An exposed β-sheet that mixes aromatic and charged side chains poses a double problem: a binder must cover the rings while compensating any charges it shields from water. Such a surface, bordered by loops, formed the site on an Imm50 family immunity protein from Streptomyces, and the binder was a nanobody. All structures and binding outcomes described here were computed, and none was measured.

Target sequence: MSASDWPELLTDPGAVTDLFAAAPDLADCGLFYLHVDDRETGVVTLGFELDRLPDHPLPEWTEKGLNAFEMFLSFTGVSDLRIDGWTFAPKDVVALERDPDGGMRVRISGPGECVAFGARAAGLVKAKAYLASRGE

Starting nanobody: QVQLQESGGGLVEAGGSLRLSCLGSGLTDRVYRMGWFRQAPGKEREFVASIRLLGGRTNYADSVKGRFTISRDNAKNTVYLQMSSLKPEDTAVYYCAGDRFPDDDVWGQGTQVTVSS

Backbone model:
């Protein structure tokens, strides 16, 4: 499974494939948001940012001159959550892999940090374009 | 319920400085970015600066880069905009805003900044 195939694991892959001709490698995105909610069924929400618009942006994003994009992926039915170090530095690995029983495993790792969990389902739950500073 | 209250606006001569404050109440982990926008008469509201609440990454509009600094005091739930080298074209109502997930953004009422020549 290639780094661009992760939308196949979502309940609605079209939420991503309508925006991107090829989904971005999540390890190349900035991971800027992590939220854990363990009431009733576990939910983990991850926020990813890109310093570009998707391939098929909404017209208003282009009209407003927006140049950056963020998306939120929520994972439900979370089990076996492990957080062993966390920073906002770039990640070496962000992997979603299908389990034989129909669920998935999520693993995020970098120097001195690892987040891993199982989930029953995942979806793109919010996407937003915005204006970001360009580097010096 | 999240509420934002701006303060620190006023009248200042060109070349001067002001510090705006945005006090958040009811802030939760659903707010992930705070920022400043401004609106001059007859113009659309425009982005000025933002700061992520975790990690502290900042962004600035080109028109203010190098002159304005956004910062946060976590203990006081307050975001600041330090404005230096002010120009008459910086005259506007400045609004504080918070980006939230999954809720809609929240906005303050605005504070007037007037820069005289």
């Amino acid at each position: 499974m290639s780094a661009s195939d992760w939308p196949e694991l979502l309940t609605d892959p079209g939420a991503v494939t309508d925006l991107f001709a090829a989904a971005p490698d999540l390890a190349d995105c900035g991971l800027f948001y992590l939220h854990v909610d363990d009431r009733e069924t576990g939910v983990v929400t991850l926020g990813f940012e890109l310093d570009r618009l998707p391939d098929h942006p909404l017209p208003e994003w282009t009209e407003k001159g927006l140049n950056a994009f963020e998306m939120f992926l929520s994972f439900t039915g979370v089990s076996d959550l492990r957080i062993d170090g966390w920073t906002f530095a770039p990640k070496d690995v962000v992997a979603l892999e299908r389990d034989p029983d129909g669920g998935m495993r999520v693993r995020i790792s970098g120097p001195g940090e690892c987040v891993a969990f199982g989930a029953r389902a995942a979806g793109l739950v919010k996407a937003k374009a915005y204006l970001a500073s360009r580097g010096e | 319920q999240v509420q934002l209250q701006e303060s620190g606006g006023g009248l200042v001569e060109a070349g001067g400085s002001l510090r705006l404050s945005c006090l958040g109440s009811g802030l939760t982990d659903r707010v992930y970015r705070m920022g400043w926008f401004r609106q001059a008469p007859g113009k659309e509201r425009e982005f000025v600066a933002s700061i992520r609440l975790l990690g502290g990454r900042t962004n600035y509009a080109d028109s203010v880069k190098g002159r304005f600094t956004i910062s946060r005091d976590n203990a006081k739930n307050t975001v600041y905009l330090q404005m230096s080298s002010l120009k008459p074209e910086d005259t506007a109502v400045y609004y504080c805003a918070g980006d939230r997930f999954p809720d809609d953004d929240v906005w303050g009422q605005g504070t007037q900044v007037t820069v005289s020549s």

Residues are numbered sequentially along each chain, not by an antibody scheme. Each mutant was made from the best design so far and compared with it, and substitutions were carried forward only where stated.

The first mutant combined N59G and D99Y. In CDR2, Asn59 had touched target Ala132 and hydrogen-bonded to the Ser133 backbone, while Asp99 in CDR3 had formed a salt bridge with target Lys128. Predicted affinity decreased. Gly59 made little contact, Tyr99 lay against Lys128 without balancing its charge, and neighboring interactions shifted. Either substitution could have been responsible.

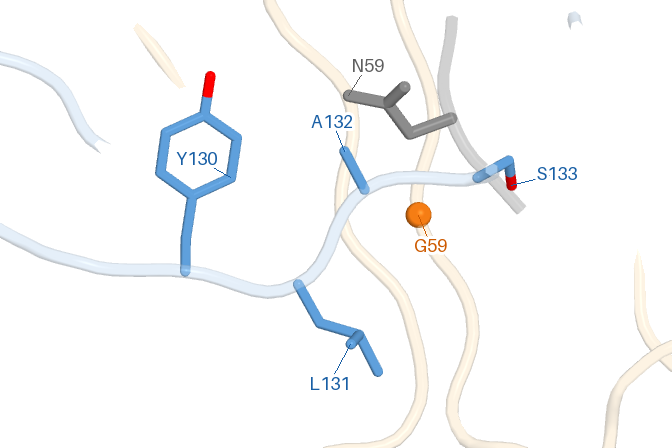
N59G is shown with target Tyr130, Leu131, Ala132 and Ser133 (old side chain gray, new orange, target blue). The close-ups each come from a single predicted structure, whose polar contacts are dashed; the text goes by what most predictions agree on, which may be fewer bonds.

R52V replaced a CDR2 arginine that rested on target Phe32, paired with Glu49 and Glu70, and hydrogen-bonded to Tyr130. The calculation disfavored it. The mutant could not be placed reliably, but a short, nonpolar valine could supply none of those polar bonds.

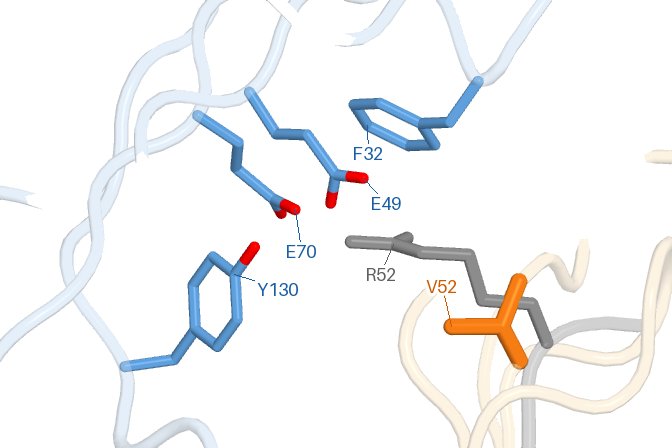
R52V is shown with target Phe32, Glu49, Glu70 and Tyr130.

R100D reversed the charge of a CDR3 residue whose backbone hydrogen-bonded to target Lys126. Predicted binding was essentially unchanged. The bond persisted, presumably because it needed no particular side chain.

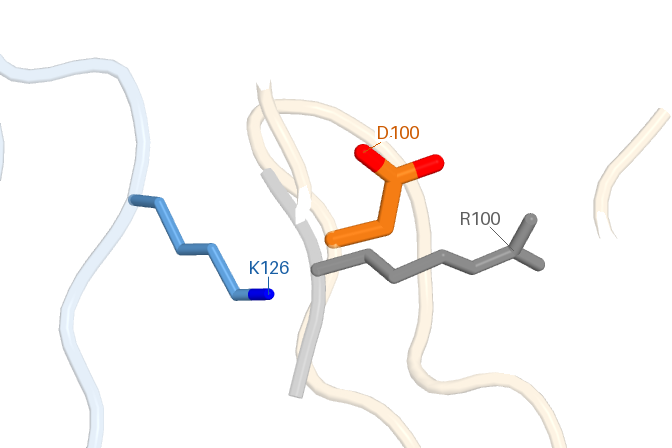
R100D is shown with target Lys126.

In CDR1, Y32R replaced a tyrosine that nestled against target Phe32, Tyr33 and Phe72 and hydrogen-bonded to Glu70. Predicted affinity decreased sharply. No dependable binding geometry emerged; arginine was probably a poor match for this aromatic patch, despite the nearby glutamate.

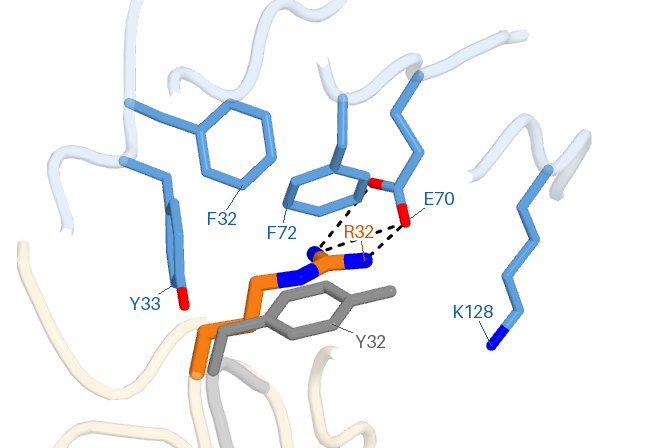
Y32R is shown with target Phe32, Tyr33, Glu70 and Phe72.

D103G removed a CDR3 aspartate that only grazed target Lys126. It was predicted to be tolerated, without benefit. Glycine remained equally peripheral, and a new salt bridge from binder Asp105 to Lys126 brought no evident gain.

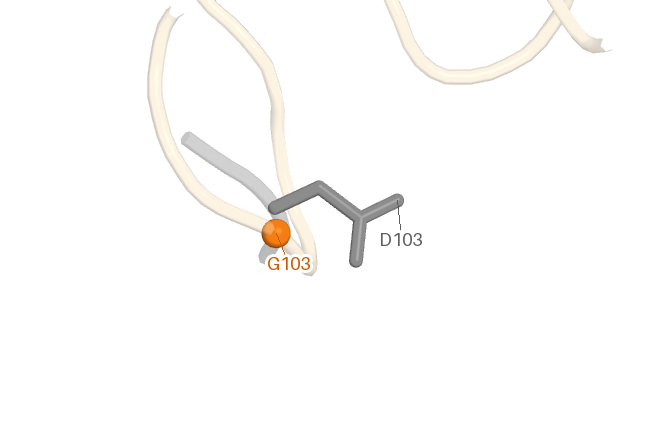
D103G is shown in close-up.

R52F and F101Y together altered the arginine that paired with target Glu49 and Glu70 and a CDR3 ring that contacted target Tyr33, Thr45, Phe72, Val125 and Lys126. Predicted binding was weaker. Tyr101 preserved the ring's contacts, whereas Phe52 retained only the contact with target Phe32. Lost polar bonds at position 52 were the likelier cause, consistent with R52V.

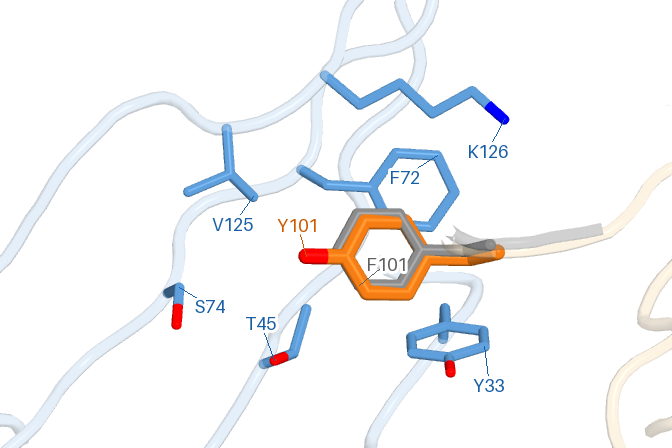
F101Y is shown with target Tyr33, Thr45, Phe72, Val125 and Lys126.

Y32I put a branched aliphatic group in place of the tyrosine lying against the target's aromatic patch and Glu70. It was predicted to be severely damaging. The complex could not be modelled with confidence, but the result suggested that hydrophobicity alone could not replace a flat ring bearing a hydroxyl.

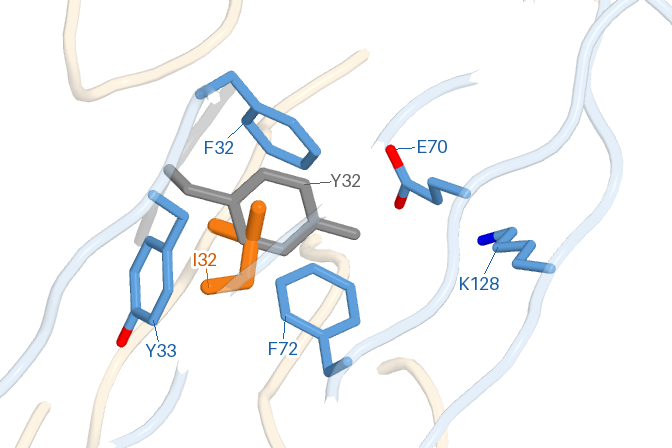
Y32I is shown with target Phe32, Tyr33, Glu70 and Phe72.

D29P in CDR1 was paired with P102T in CDR3. Asp29 had made no consistent contact, and Pro102 had scarcely reached target Lys126. Predicted affinity increased, and both substitutions were kept. Pro29 leaned on target His35 and made a backbone hydrogen bond to Tyr33, while Thr102 merely brushed Val125. Proline may have stiffened CDR1 in a useful shape, although neither substitution was tested alone.

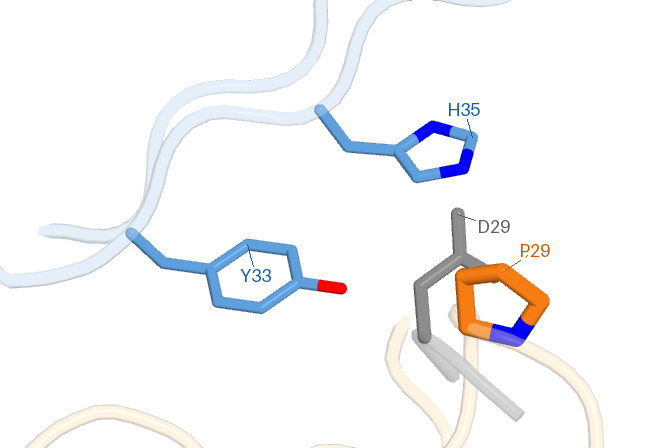
D29P is shown with target Tyr33 and His35.

The next mutant carried R33Y and T58H. Arg33 in CDR1 had formed a salt bridge with target Glu70, close to the like charge of Lys128; Thr58 in CDR2 had hardly met target Ser133. Predicted binding was much weaker. With no reliable arrangement to inspect, loss of the salt bridge was only a plausible contributor.

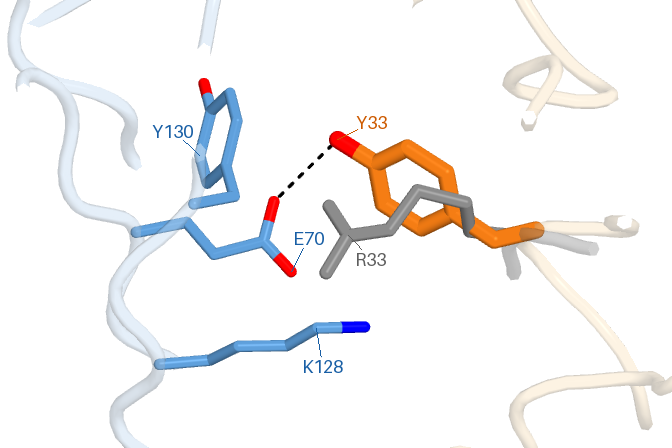
R33Y is shown with target Glu70, Lys128 and Tyr130.

F101Y was then made alone, at a ring that now touched target Tyr33, His35, Thr45 and Phe72. It was favored by the calculation and retained. Tyr101 occupied much the same site, reached target Lys126 and hydrogen-bonded to His35, a likely source of the gain. This cast further suspicion on R52F in the earlier pair, though the background had since changed.

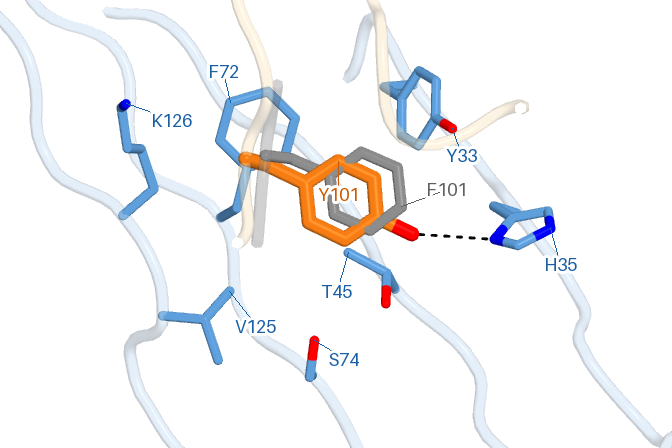
F101Y is shown with target Tyr33, His35, Thr45, Phe72 and Lys126.

L54Q exchanged a CDR2 leucine lying against target Tyr33 and Phe88. The substitution was predicted to strengthen binding and was carried forward. Glutamine kept both contacts and added a hydrogen bond to the backbone of target Leu34. Its amide apparently found a polar partner at little cost in packing.

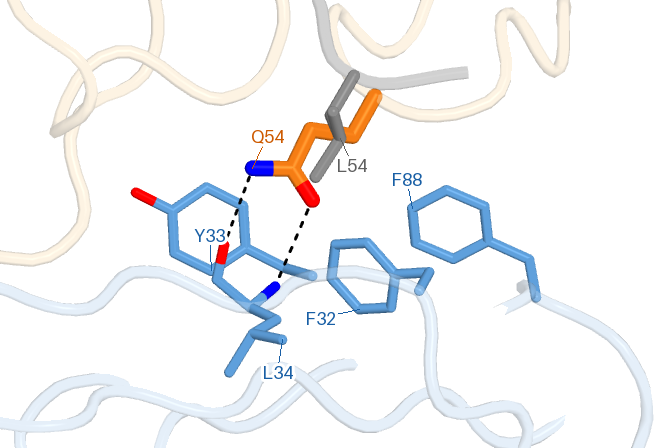
L54Q is shown with target Phe32, Tyr33, Leu34 and Phe88.

R57I replaced a CDR2 arginine that paired with target Glu49. Predicted affinity hardly moved. Ile57 made no lasting contact, so the salt bridge seemed dispensable, perhaps because binder Arg52 also engaged that glutamate.

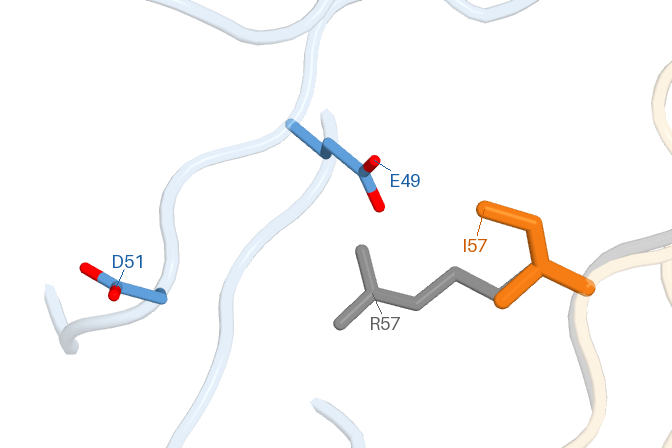
R57I is shown with target Glu49 and Asp51.

R33F substituted a ring for the CDR1 arginine paired with target Glu70. It was predicted to weaken binding. Phe33 found no steady partner on the target. Together with the R33Y double mutant, this suggested that the salt bridge was worth any repulsion from target Lys128.

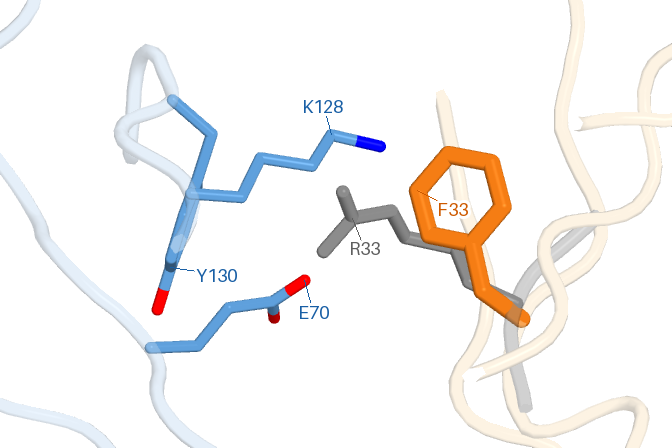
R33F is shown with target Glu70, Lys128 and Tyr130.

D99E lengthened the CDR3 acid that paired with target Lys128 near the like-charged Glu70. The calculation showed no clear preference. Glutamate reproduced both relationships, implying that some extra length was acceptable when the charge was preserved.

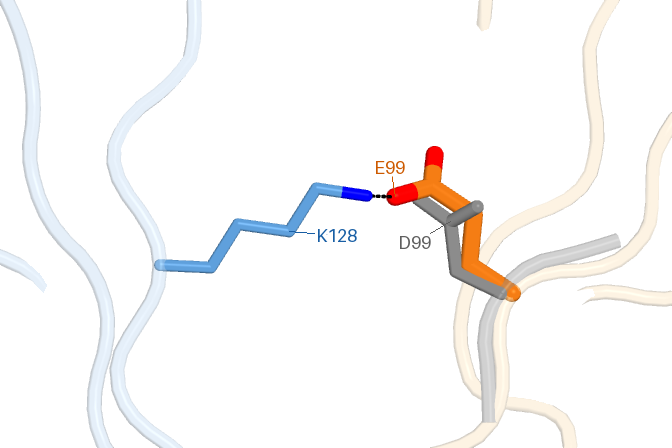
D99E is shown with target Lys128.

N59I and Y101E changed the asparagine that met target Ala132 and Ser133 and the tyrosine that lay against target Tyr33, Thr45, Phe72 and Lys126 while bonding to His35. Predicted affinity decreased greatly. Ile59 touched target Tyr130 and Ala132 but lost the Ser133 hydrogen bond. Glu101 hydrogen-bonded to Tyr33, His35 and Thr45, yet these bonds may not have repaid the cost of removing a ring and desolvating a carboxylate. The two effects could not be separated.

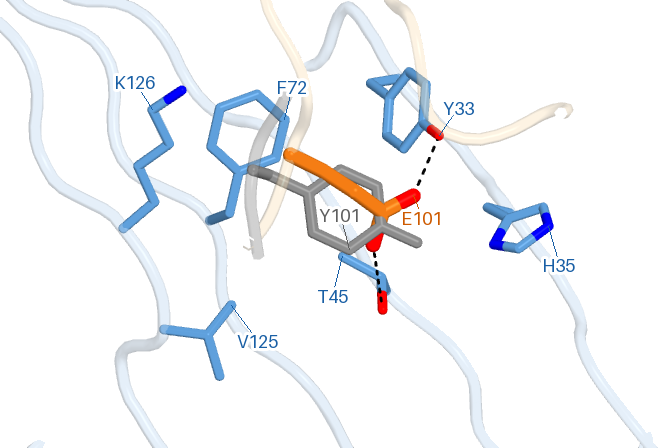
Y101E is shown with target Tyr33, His35, Thr45 and Phe72.

Y101E was also combined with Y32Q, replacing both tyrosines that met target Tyr33 and Phe72, with their respective hydrogen bonds to His35 and Glu70. The calculation disfavored this mutant. Gln32 still bonded to Glu70 and touched both target rings, and Glu101 bonded to target Tyr33 and Thr45, but binder Pro29 lost contact with His35. Slender polar chains probably covered the patch less well than rings. The contacts did not clearly explain why the penalty was smaller than in the preceding mutant.

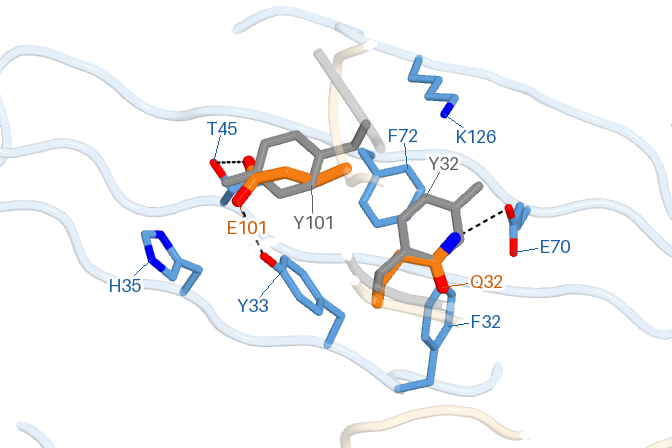
Y101E and Y32Q are shown with target Tyr33, His35, Thr45, Glu70 and Phe72.

G55T added a side chain to a CDR2 glycine that lay just within reach of target Phe88. Predicted binding was stronger, and the substitution was kept. Thr55 fitted against target Phe32 and Phe88, probably filling unused space. Elsewhere, binder Tyr32 regained contact with target Phe32, and binder Asp105 paired with target Lys126.

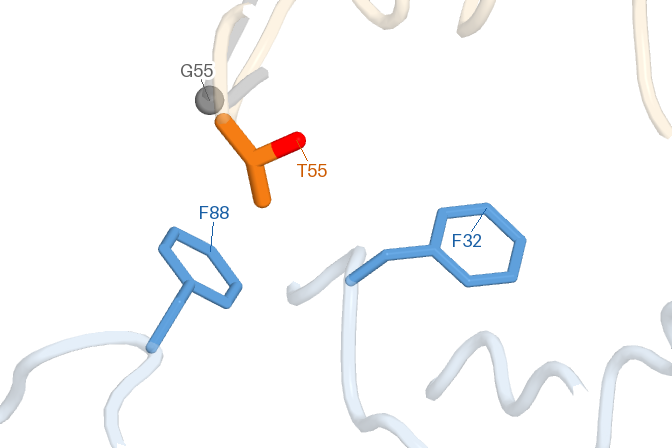
G55T is shown with target Phe32 and Phe88.

The best design overall thus carried D29P, L54Q, G55T, F101Y and P102T. Its interface was modelled with confidence, and its predicted binding was far stronger than that of the starting nanobody.

Final sequence: QVQLQESGGGLVEAGGSLRLSCLGSGLTPRVYRMGWFRQAPGKEREFVASIRLQTGRTNYADSVKGRFTISRDNAKNTVYLQMSSLKPEDTAVYYCAGDRYTDDDVWGQGTQVTVSS

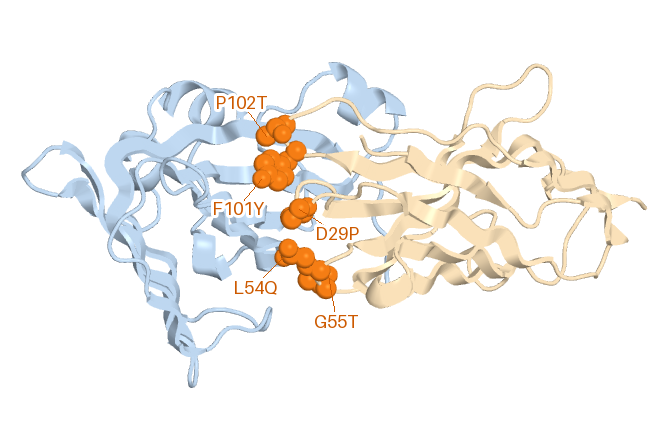
The final complex is shown with the target pale blue, the binder pale orange and the substituted side chains as orange spheres.

Against this target, the predictions favored tyrosines at binder positions 32 and 101, each covering the aromatic patch while hydrogen-bonding to a polar target residue, Glu70 or His35 respectively. They also favored arginines at 33 and 52, both paired with target Glu70 and the latter with Glu49 as well. Around this core, they preferred a glutamine at 54 that reached the target backbone and a threonine at 55 that met its phenylalanines. Support for Pro29 with Thr102, for Asn59 and for an acid at 99 came only from double mutants, while positions 57, 100 and 103 tolerated the substitutions tried. The changes to avoid, by these calculations, were replacing either tyrosine with a nonaromatic side chain and exchanging Arg33 or Arg52 for a hydrophobic one.